Researcher: The target is a HicA family toxin-antitoxin protein from Streptococcaceae: MGKEKELQKIKDNPKSVTPERLESLCKKYGFMWKQGTNHSITSHALLEESYPIPRHKPIKPVYVKKVIKMIEKVIELEEGLSDER

The starting nanobody, numbered sequentially, is: DVQLVESGGGLVQPGGSLRLSCAASGRTRGIIAMGWFRQAPGKEREFVVAITAVKTFPDAVSLEGRFTISRDNAKNTVYLQINSLRPEDTAVYYCASTKTGDADALYRPDAYDYWGQGTLVTVSS

The predicted pose of the binder on its target:
């Protein structure tokens, strides 16, 4: 519940999203988040490529929107994997 | 709450092949990866190979590509094809599943939440 609501809130308002808030959301969806010197890098085993995000506060909306699309792709792929209940 | 059942182990001659199966059932929602590990007598459990919906993870032991993983999503089943078997491949082979999305963790047993009972592969010398 909390992660789905948080995802929608960030989708609705991608401005003013802090790196900490985006990191928290990514981790709730199983992403790895590694902090580097100039960029953070997020990745997931269901995605082919990792994604670097500049370490600015707030994160520019273009990066937030890309990360949201990555999370949505993971959700889509997870649904395809768990046809049994 | 996830049950993993391995099958296909047995006694084979050097140079032979085996296909191991692992069927997953129960609460399989959220499984991100399934993998194969093996444990030879007196040794620690070691990673063989893993698979997600999109790719395989080949940090295989020095096996020259003799181990191939595949999956059948319709049956929640993964397979391990073992070719050109050697006596040092003798081990109990374990299937495991994980909900982690951390690709680097897939190589470690501690990242896997559920384990099968194991199936014994014996390669005669």
């Amino acid at each position: 519940m909390g992660k789905e609501k948080e995802l929608q809130k960030i989708k609705d308002n991608p401005k003013s999203v802090t790196p900490e808030r985006l990191e928290s959301l990514c981790k709730k969806y199983g992403f790895m988040w590694k902090q580097g010197t100039n960029h953070s890098i997020t990745s997931h085993a269901l995605l082919e490529e990792s994604y670097p995000i500049p370490r600015h506060k707030p994160i520019k909306p273009v990066y937030v929107k890309k990360v949201i699309k990555m999370i949505e792709k993971v959700i889509e792929l997870e649904e395809g994997l768990s046809d049994e209940r | 709450d996830v049950q993993l059942v391995e099958s296909g182990g047995g006694l084979v001659q050097p140079g032979g092949s085996l296909r191991l199966s692992c069927a997953a059932s129960g609460r399989t929602r959220g499984i991100i990866a399934m993998g194969w590990f093996r444990q030879a007598p007196g040794k620690e459990r070691e990673f063989v190979v893993a698979i997600t919906a999109v790719k395989t993870f080949p940090d295989a032991v020095s096996l020259e590509g003799r181990f191939t993983i595949s999956r059948d999503n319709a049956k929640n089943t993964v397979y391990l094809q073992i070719n050109s078997l050697r006596p040092e491949d003798t081990a109990v082979y374990y299937c495991a599943s994980t909900k982690t999305g951390d690709a680097d963790a897939l190589y470690r047993p501690d990242a896997y939440d559920y384990w099968g009972q194991g199936t014994l592969v014996t390669v005669s010398s």

All structures and binding effects here are computed predictions, not experimental measurements.

Would G101T+A103M hurt how this binder sticks to the target?

Modeller: No, it should help greatly. In the binder's CDR3, Gly101 and Ala103 touch only target Ala45. With the swaps, the pose shifts: Thr101 hydrogen-bonds to target His44 and Glu78 and rests against Leu46. Met103 makes a backbone hydrogen bond with target Gly30 and lies against Met32, Ser43 and His44. The larger side chains probably fill this surface better, though their contributions aren't separated here. This mutant becomes the reference.

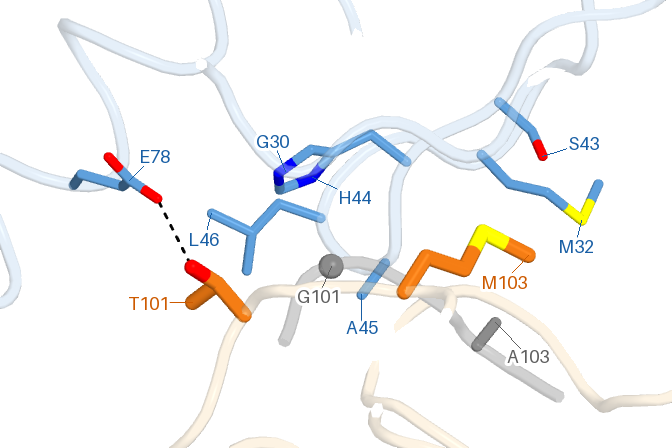
G101T+A103M near target Met32, His44 and Glu78, with old side chains gray, new ones orange and target residues blue. Here and below, any dashes link polar atoms that lie close in one sampled model; only those that persist from model to model count as bonds in the text.

Researcher: Is D102N a favourable change for binding?

Modeller: Yes, it's predicted to be favourable. Either residue only grazes target Gly30, but binder Asp104 and Tyr107 gain contact with target Met32, while binder Lys55 loses target Ala45. Removing a negative charge may let CDR3 settle better. This is the new reference.

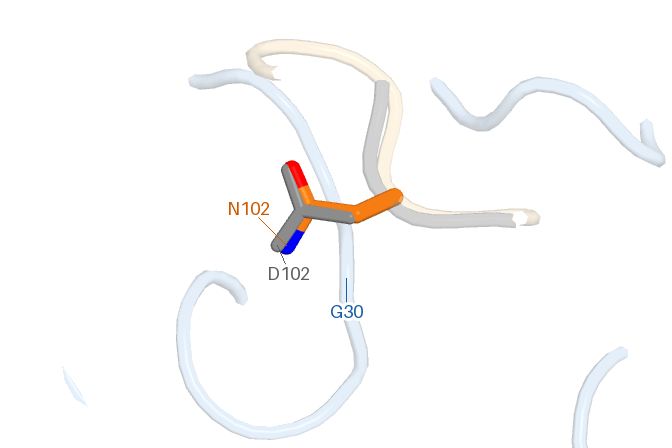
D102N beside target Gly30.

Researcher: Briefly: I31T+K55R and binding?

Modeller: Predicted binding is strongly impaired. In CDR2, Lys55 hydrogen-bonds to the target backbone at His44 and Leu47, whereas arginine bonds to that of Glu48. Binder Thr31 adds only a faint touch on target Leu81. The lost bonds may matter, but neither swap is isolated.

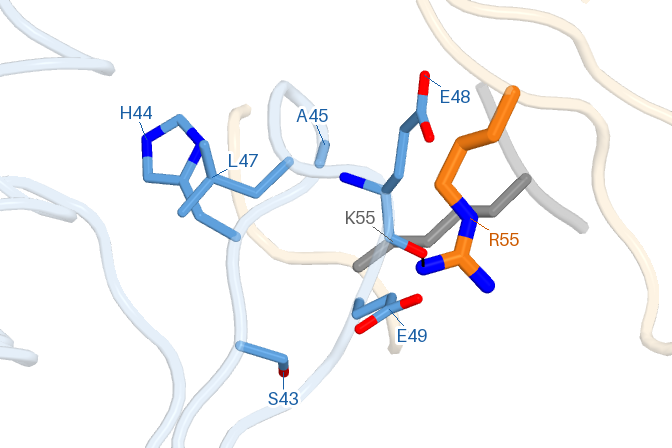
K55R near target His44, Leu47 and Glu48.

Researcher: Say whether Y107N hurts or helps.

Modeller: It's expected to hurt badly. The binder's Tyr107 leans on target Met32, and with asparagine no reliable binding arrangement emerges. An aromatic ring pairs well with methionine, and a small polar amide probably can't substitute.

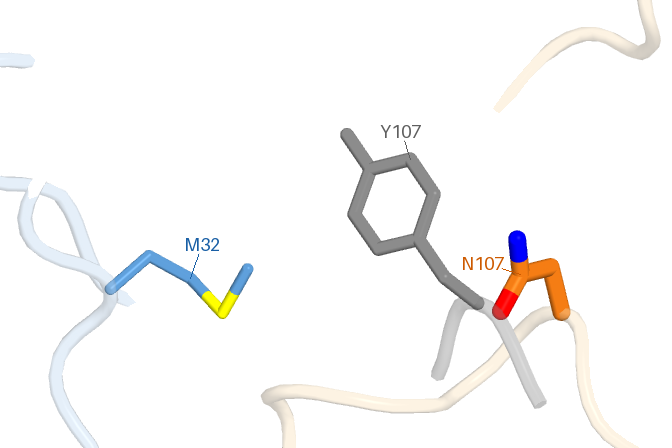
Y107N beside target Met32.

Researcher: Would K55R+K99S+A105L hurt binding?

Modeller: Yes, it's predicted to hurt a lot. Binder Arg55 keeps the bond to target Leu47, loses His44 and adds Ala45 and Ser50. In CDR3, Ser99 just brushes target Arg85, and position 105 has no stable contact before or after. These contacts don't explain so large a drop.

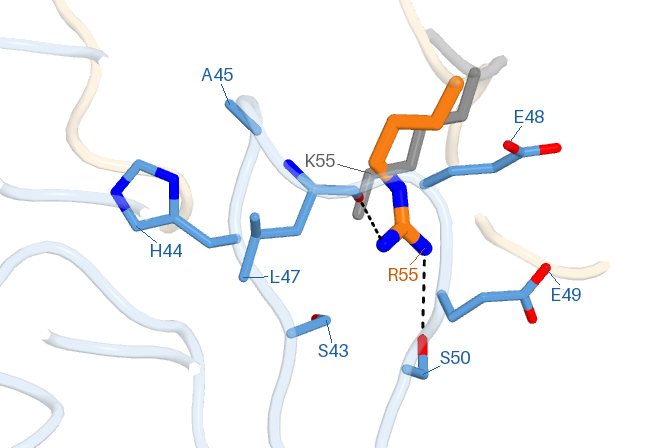
K55R with target Ala45, Leu47 and Ser50.

Researcher: Could you say whether I31T+K55R+A111S is favourable?

Modeller: It's modelled as unfavourable. Binder Arg55 trades the bond to target His44 for one to Ser50, and binder Asp104 leaves target Met32 for a salt bridge with Lys27. Neither of the other swapped positions holds a contact, so the cause is unclear.

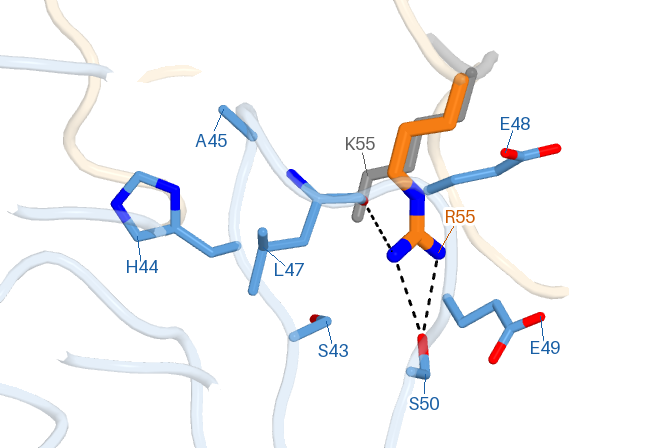
K55R alongside target Leu47, Glu48 and Ser50.

Researcher: Briefly: I32Y+V54F and binding?

Modeller: Severely impaired, by prediction. In the reference, Ile32 sits against target Leu46 and Leu81, and binder Val54 against target Leu46, Leu47 and Glu48. The mutant can't be placed with confidence. Aromatic rings may be too bulky for this leucine-rich patch, though either swap could be responsible.

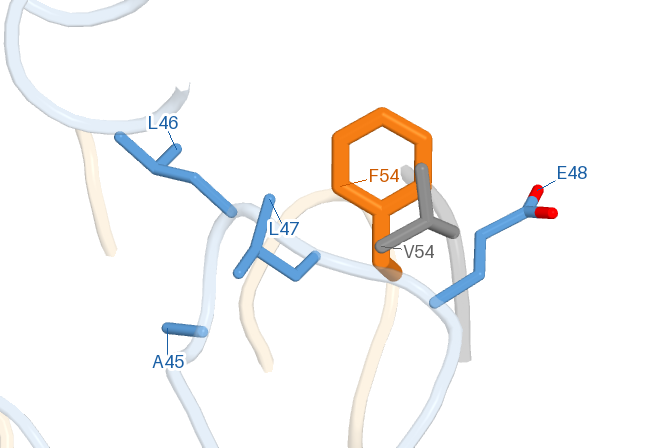
V54F near target Leu46, Leu47 and Glu48.

Researcher: Does I32L+N102R+M103F hurt or help?

Modeller: It should hurt heavily, leaving no dependable pose. It reshapes binder Ile32 on the target's leucines, adds a long cation near target Gly30, and puts a rigid ring where binder Met103 meets target Met32 and His44. Any of these might spoil the fit.

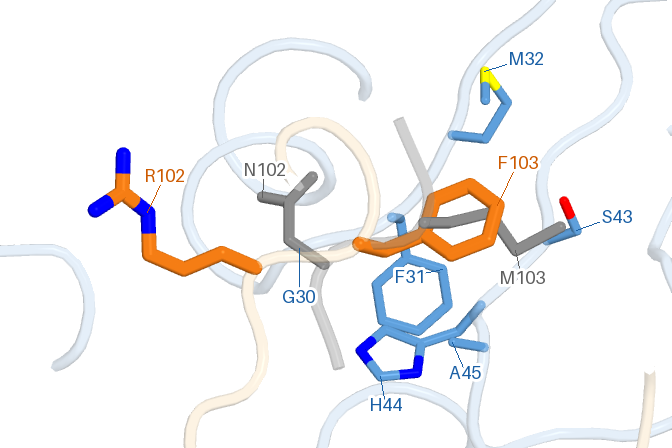
N102R+M103F near target Gly30, Met32 and His44.

Researcher: Would K55R+F57I+K99S hurt how the binder sticks?

Modeller: No, it should help, actually, and it becomes the reference. Binder Arg55 gives up target His44 but touches Ala45 and hydrogen-bonds to Ser50 and the Leu47 backbone. Binder Ser99 skims target Arg85, and position 57 makes no lasting contact either way. K55R+K99S fares much worse alongside A105L, so the accompanying swap seems to matter, perhaps through loop shape.

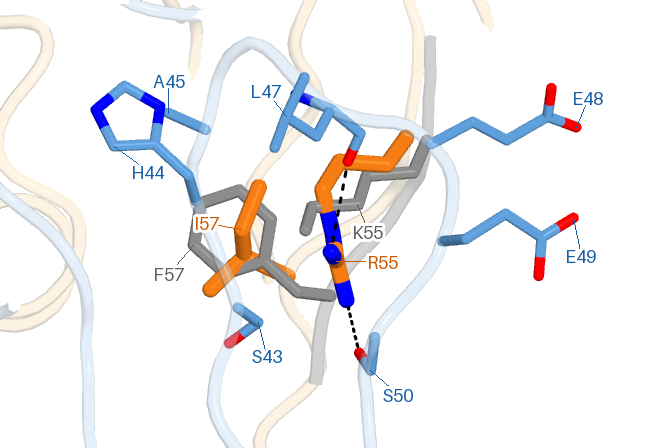
K55R+F57I with target Ala45, Leu47 and Ser50.

Researcher: Is M103A a favourable change?

Modeller: No, it's predicted to be very unfavourable. Alanine keeps the backbone bond to target Gly30 and the contact with Met32, but no longer reaches Ser43 or His44. This lone swap suggests that methionine's long side chain contributes well beyond the backbone pairing.

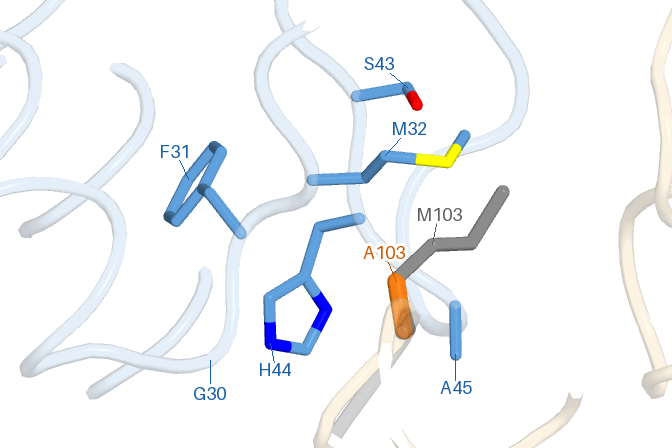
M103A near target Gly30, Met32, Ser43 and His44.

Researcher: Briefly: S99T and binding?

Modeller: No real effect is expected. Binder Ser99 hardly reaches target Arg85, and threonine has no consistent contact, so there is probably little to lose. The reference keeps serine.

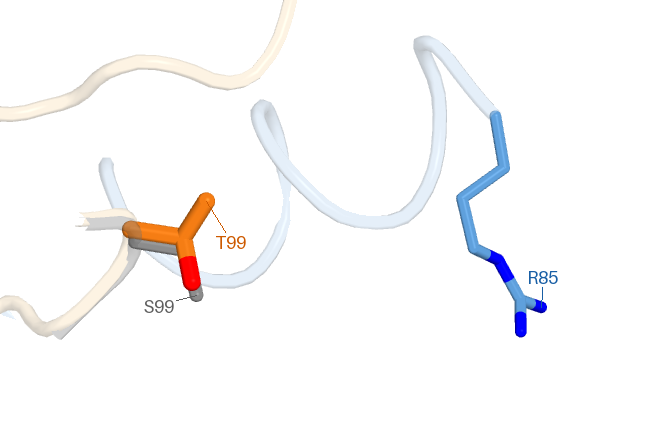
S99T beside target Arg85.

Researcher: Say whether S99D+T101E+M103L hurts or helps.

Modeller: It hurts greatly in the predictions, which give no trustworthy pose. Binder Thr101 hydrogen-bonds to target Glu78, so a glutamate there could be repelled. Branched leucine may also fit poorly where binder Met103 spans target Met32, Ser43 and His44. The three effects can't be separated.

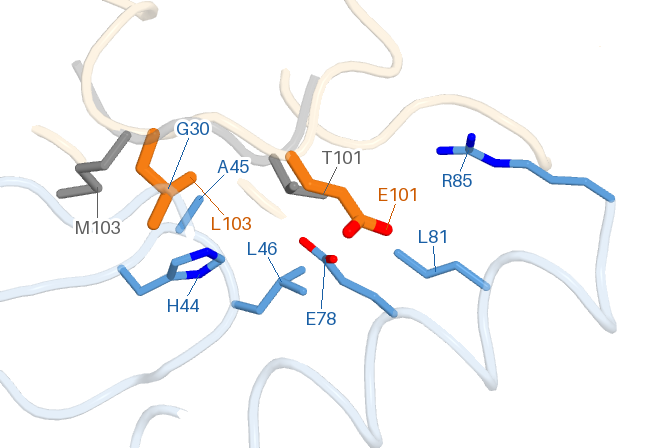
T101E+M103L laid onto the reference pose, near target Gly30, His44 and Glu78.

Researcher: Would R55T+S99Q hurt binding?

Modeller: Yes, a large loss is predicted, and the binder's placement becomes uncertain. Threonine is probably too short to reproduce Arg55's bonds to target Leu47 and Ser50, though the new glutamine near target Arg85 may contribute.

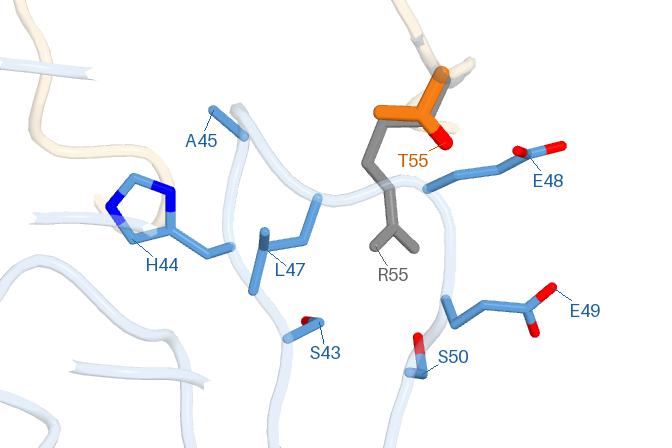
R55T overlaid on the reference pose, with target Ala45, Leu47 and Ser50.

Researcher: Could you say whether T52V+R55N+N102Q is favourable?

Modeller: It's computed to be highly unfavourable, with no convincing pose. Binder Thr52 hydrogen-bonds to the backbone of target Ala45, and valine lacks its hydroxyl. Asparagine lacks arginine's reach toward target Ser50, while glutamine adds length beside target Gly30. No single swap can be blamed.

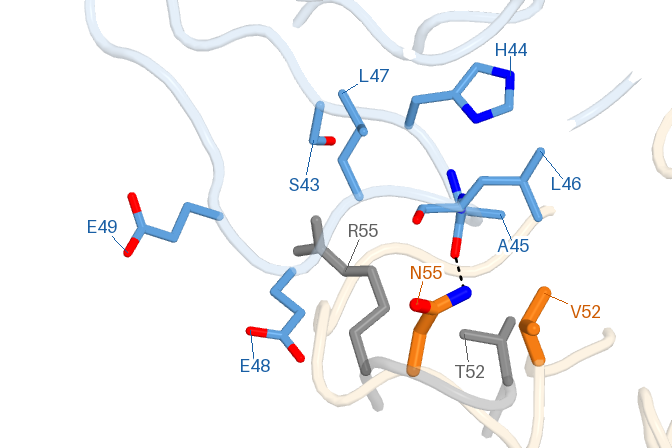
T52V+R55N near target Ala45, Leu46 and Leu47.

Researcher: Briefly: T101V and binding?

Modeller: It's expected to impair it. Valine still nestles against target His44 and Leu46, but the hydrogen bonds to His44 and Glu78 disappear. Because valine and threonine are nearly the same size, this points to the hydroxyl as the useful feature.

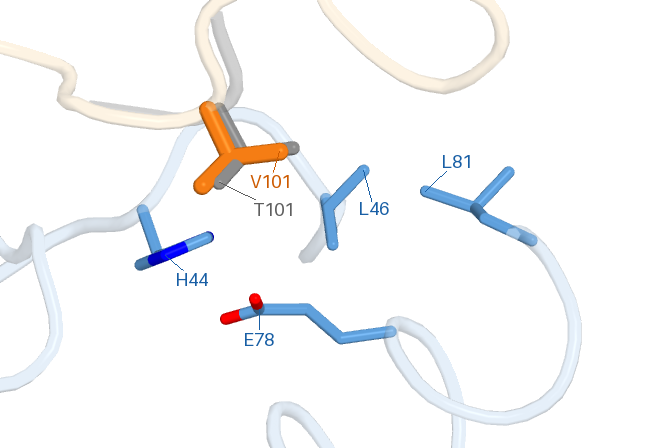
T101V among target His44, Leu46 and Glu78.

Researcher: Does R29S hurt or help?

Modeller: Neither, by prediction. In CDR1, Arg29 only glances off target Glu84, and serine makes no firm contact. That charge pairing appears dispensable. The reference stays.

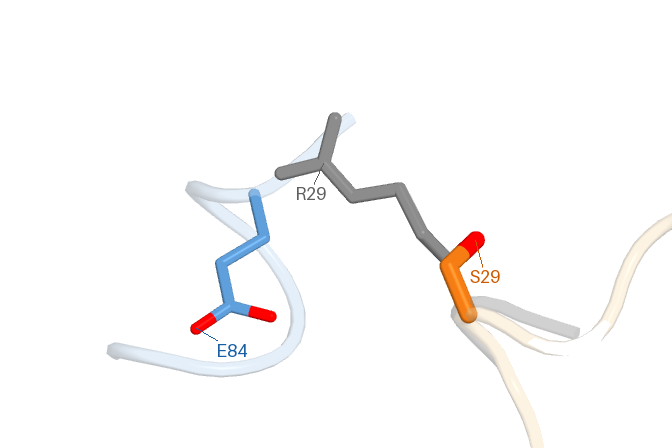
R29S beside target Glu84.

Researcher: Would R29E+G30T+S99D hurt binding?

Modeller: No, the predictions show no real effect. Binder Glu29 loses the faint touch on target Glu84, binder Thr30 gains a backbone hydrogen bond to target Arg85, and binder Asp99 only brushes that arginine. This edge of the interface seems tolerant, and the swaps aren't kept.

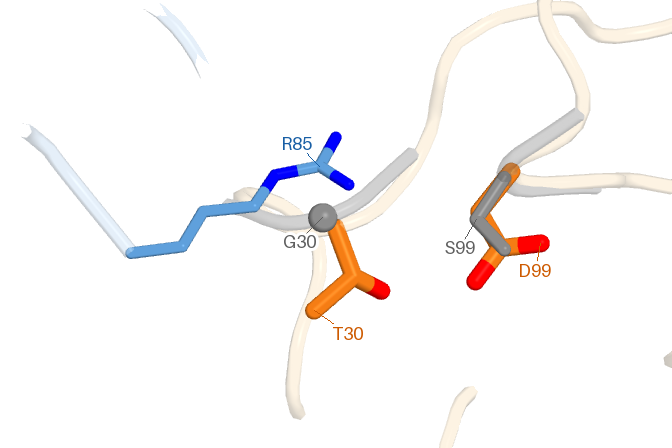
G30T+S99D near target Arg85.

Researcher: Is R29Q+R55L+N102R favourable?

Modeller: No, it's predicted to be strongly unfavourable, without a well-defined pose. Leucine's side chain can't make Arg55's hydrogen bonds to target Leu47 and Ser50, and the new arginine may crowd target Gly30. Since binder position 29 tolerates other swaps, those two are the likelier causes.

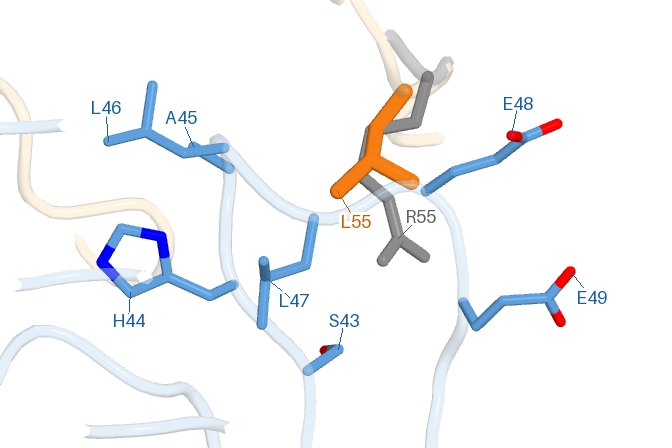
R55L placed on the reference pose, near target Ala45, Leu47 and Glu48.

Researcher: Which design is best overall?

Modeller: The one carrying K55R+F57I+K99S+G101T+D102N+A103M, with a confidently modelled interface and far better predicted binding than the start: DVQLVESGGGLVQPGGSLRLSCAASGRTRGIIAMGWFRQAPGKEREFVVAITAVRTIPDAVSLEGRFTISRDNAKNTVYLQINSLRPEDTAVYYCASTSTTNMDALYRPDAYDYWGQGTLVTVSS

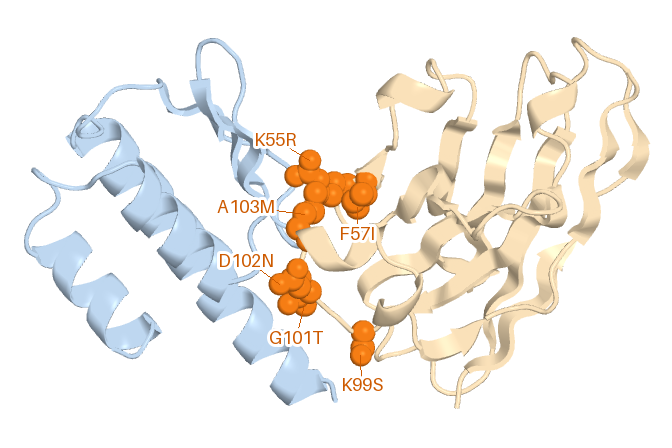
The final complex, with the target pale blue, the binder pale orange and side chains that differ from the start as orange spheres.

Researcher: What does this target want from a binder?

Modeller: In CDR3, the predictions favour a small hydroxyl side chain at 101 for target Glu78, neutral asparagine over aspartate at 102, a long, flexible methionine at 103 across target Met32, Ser43 and His44, and tyrosine at 107 against target Met32. Single swaps support each choice. Binder Asp104 adds a salt bridge to target Lys27.

Elsewhere the evidence comes from combined swaps. It favours aliphatic binder residues, Ile32 and Val54, against the target's leucines, Thr52 for the backbone of target Ala45, and a long hydrogen-bond donor at binder 55 for the target loop around Leu47, although arginine there is no gain in every setting. Binder positions 29, 30 and 99 allow some variation.

The predictions argue against shrinking binder residues 103 or 107 or removing the hydroxyl at 101 and, less certainly, against aromatics at 32 and 54, an acid at 101, arginine at 102, and short or nonpolar side chains at 55.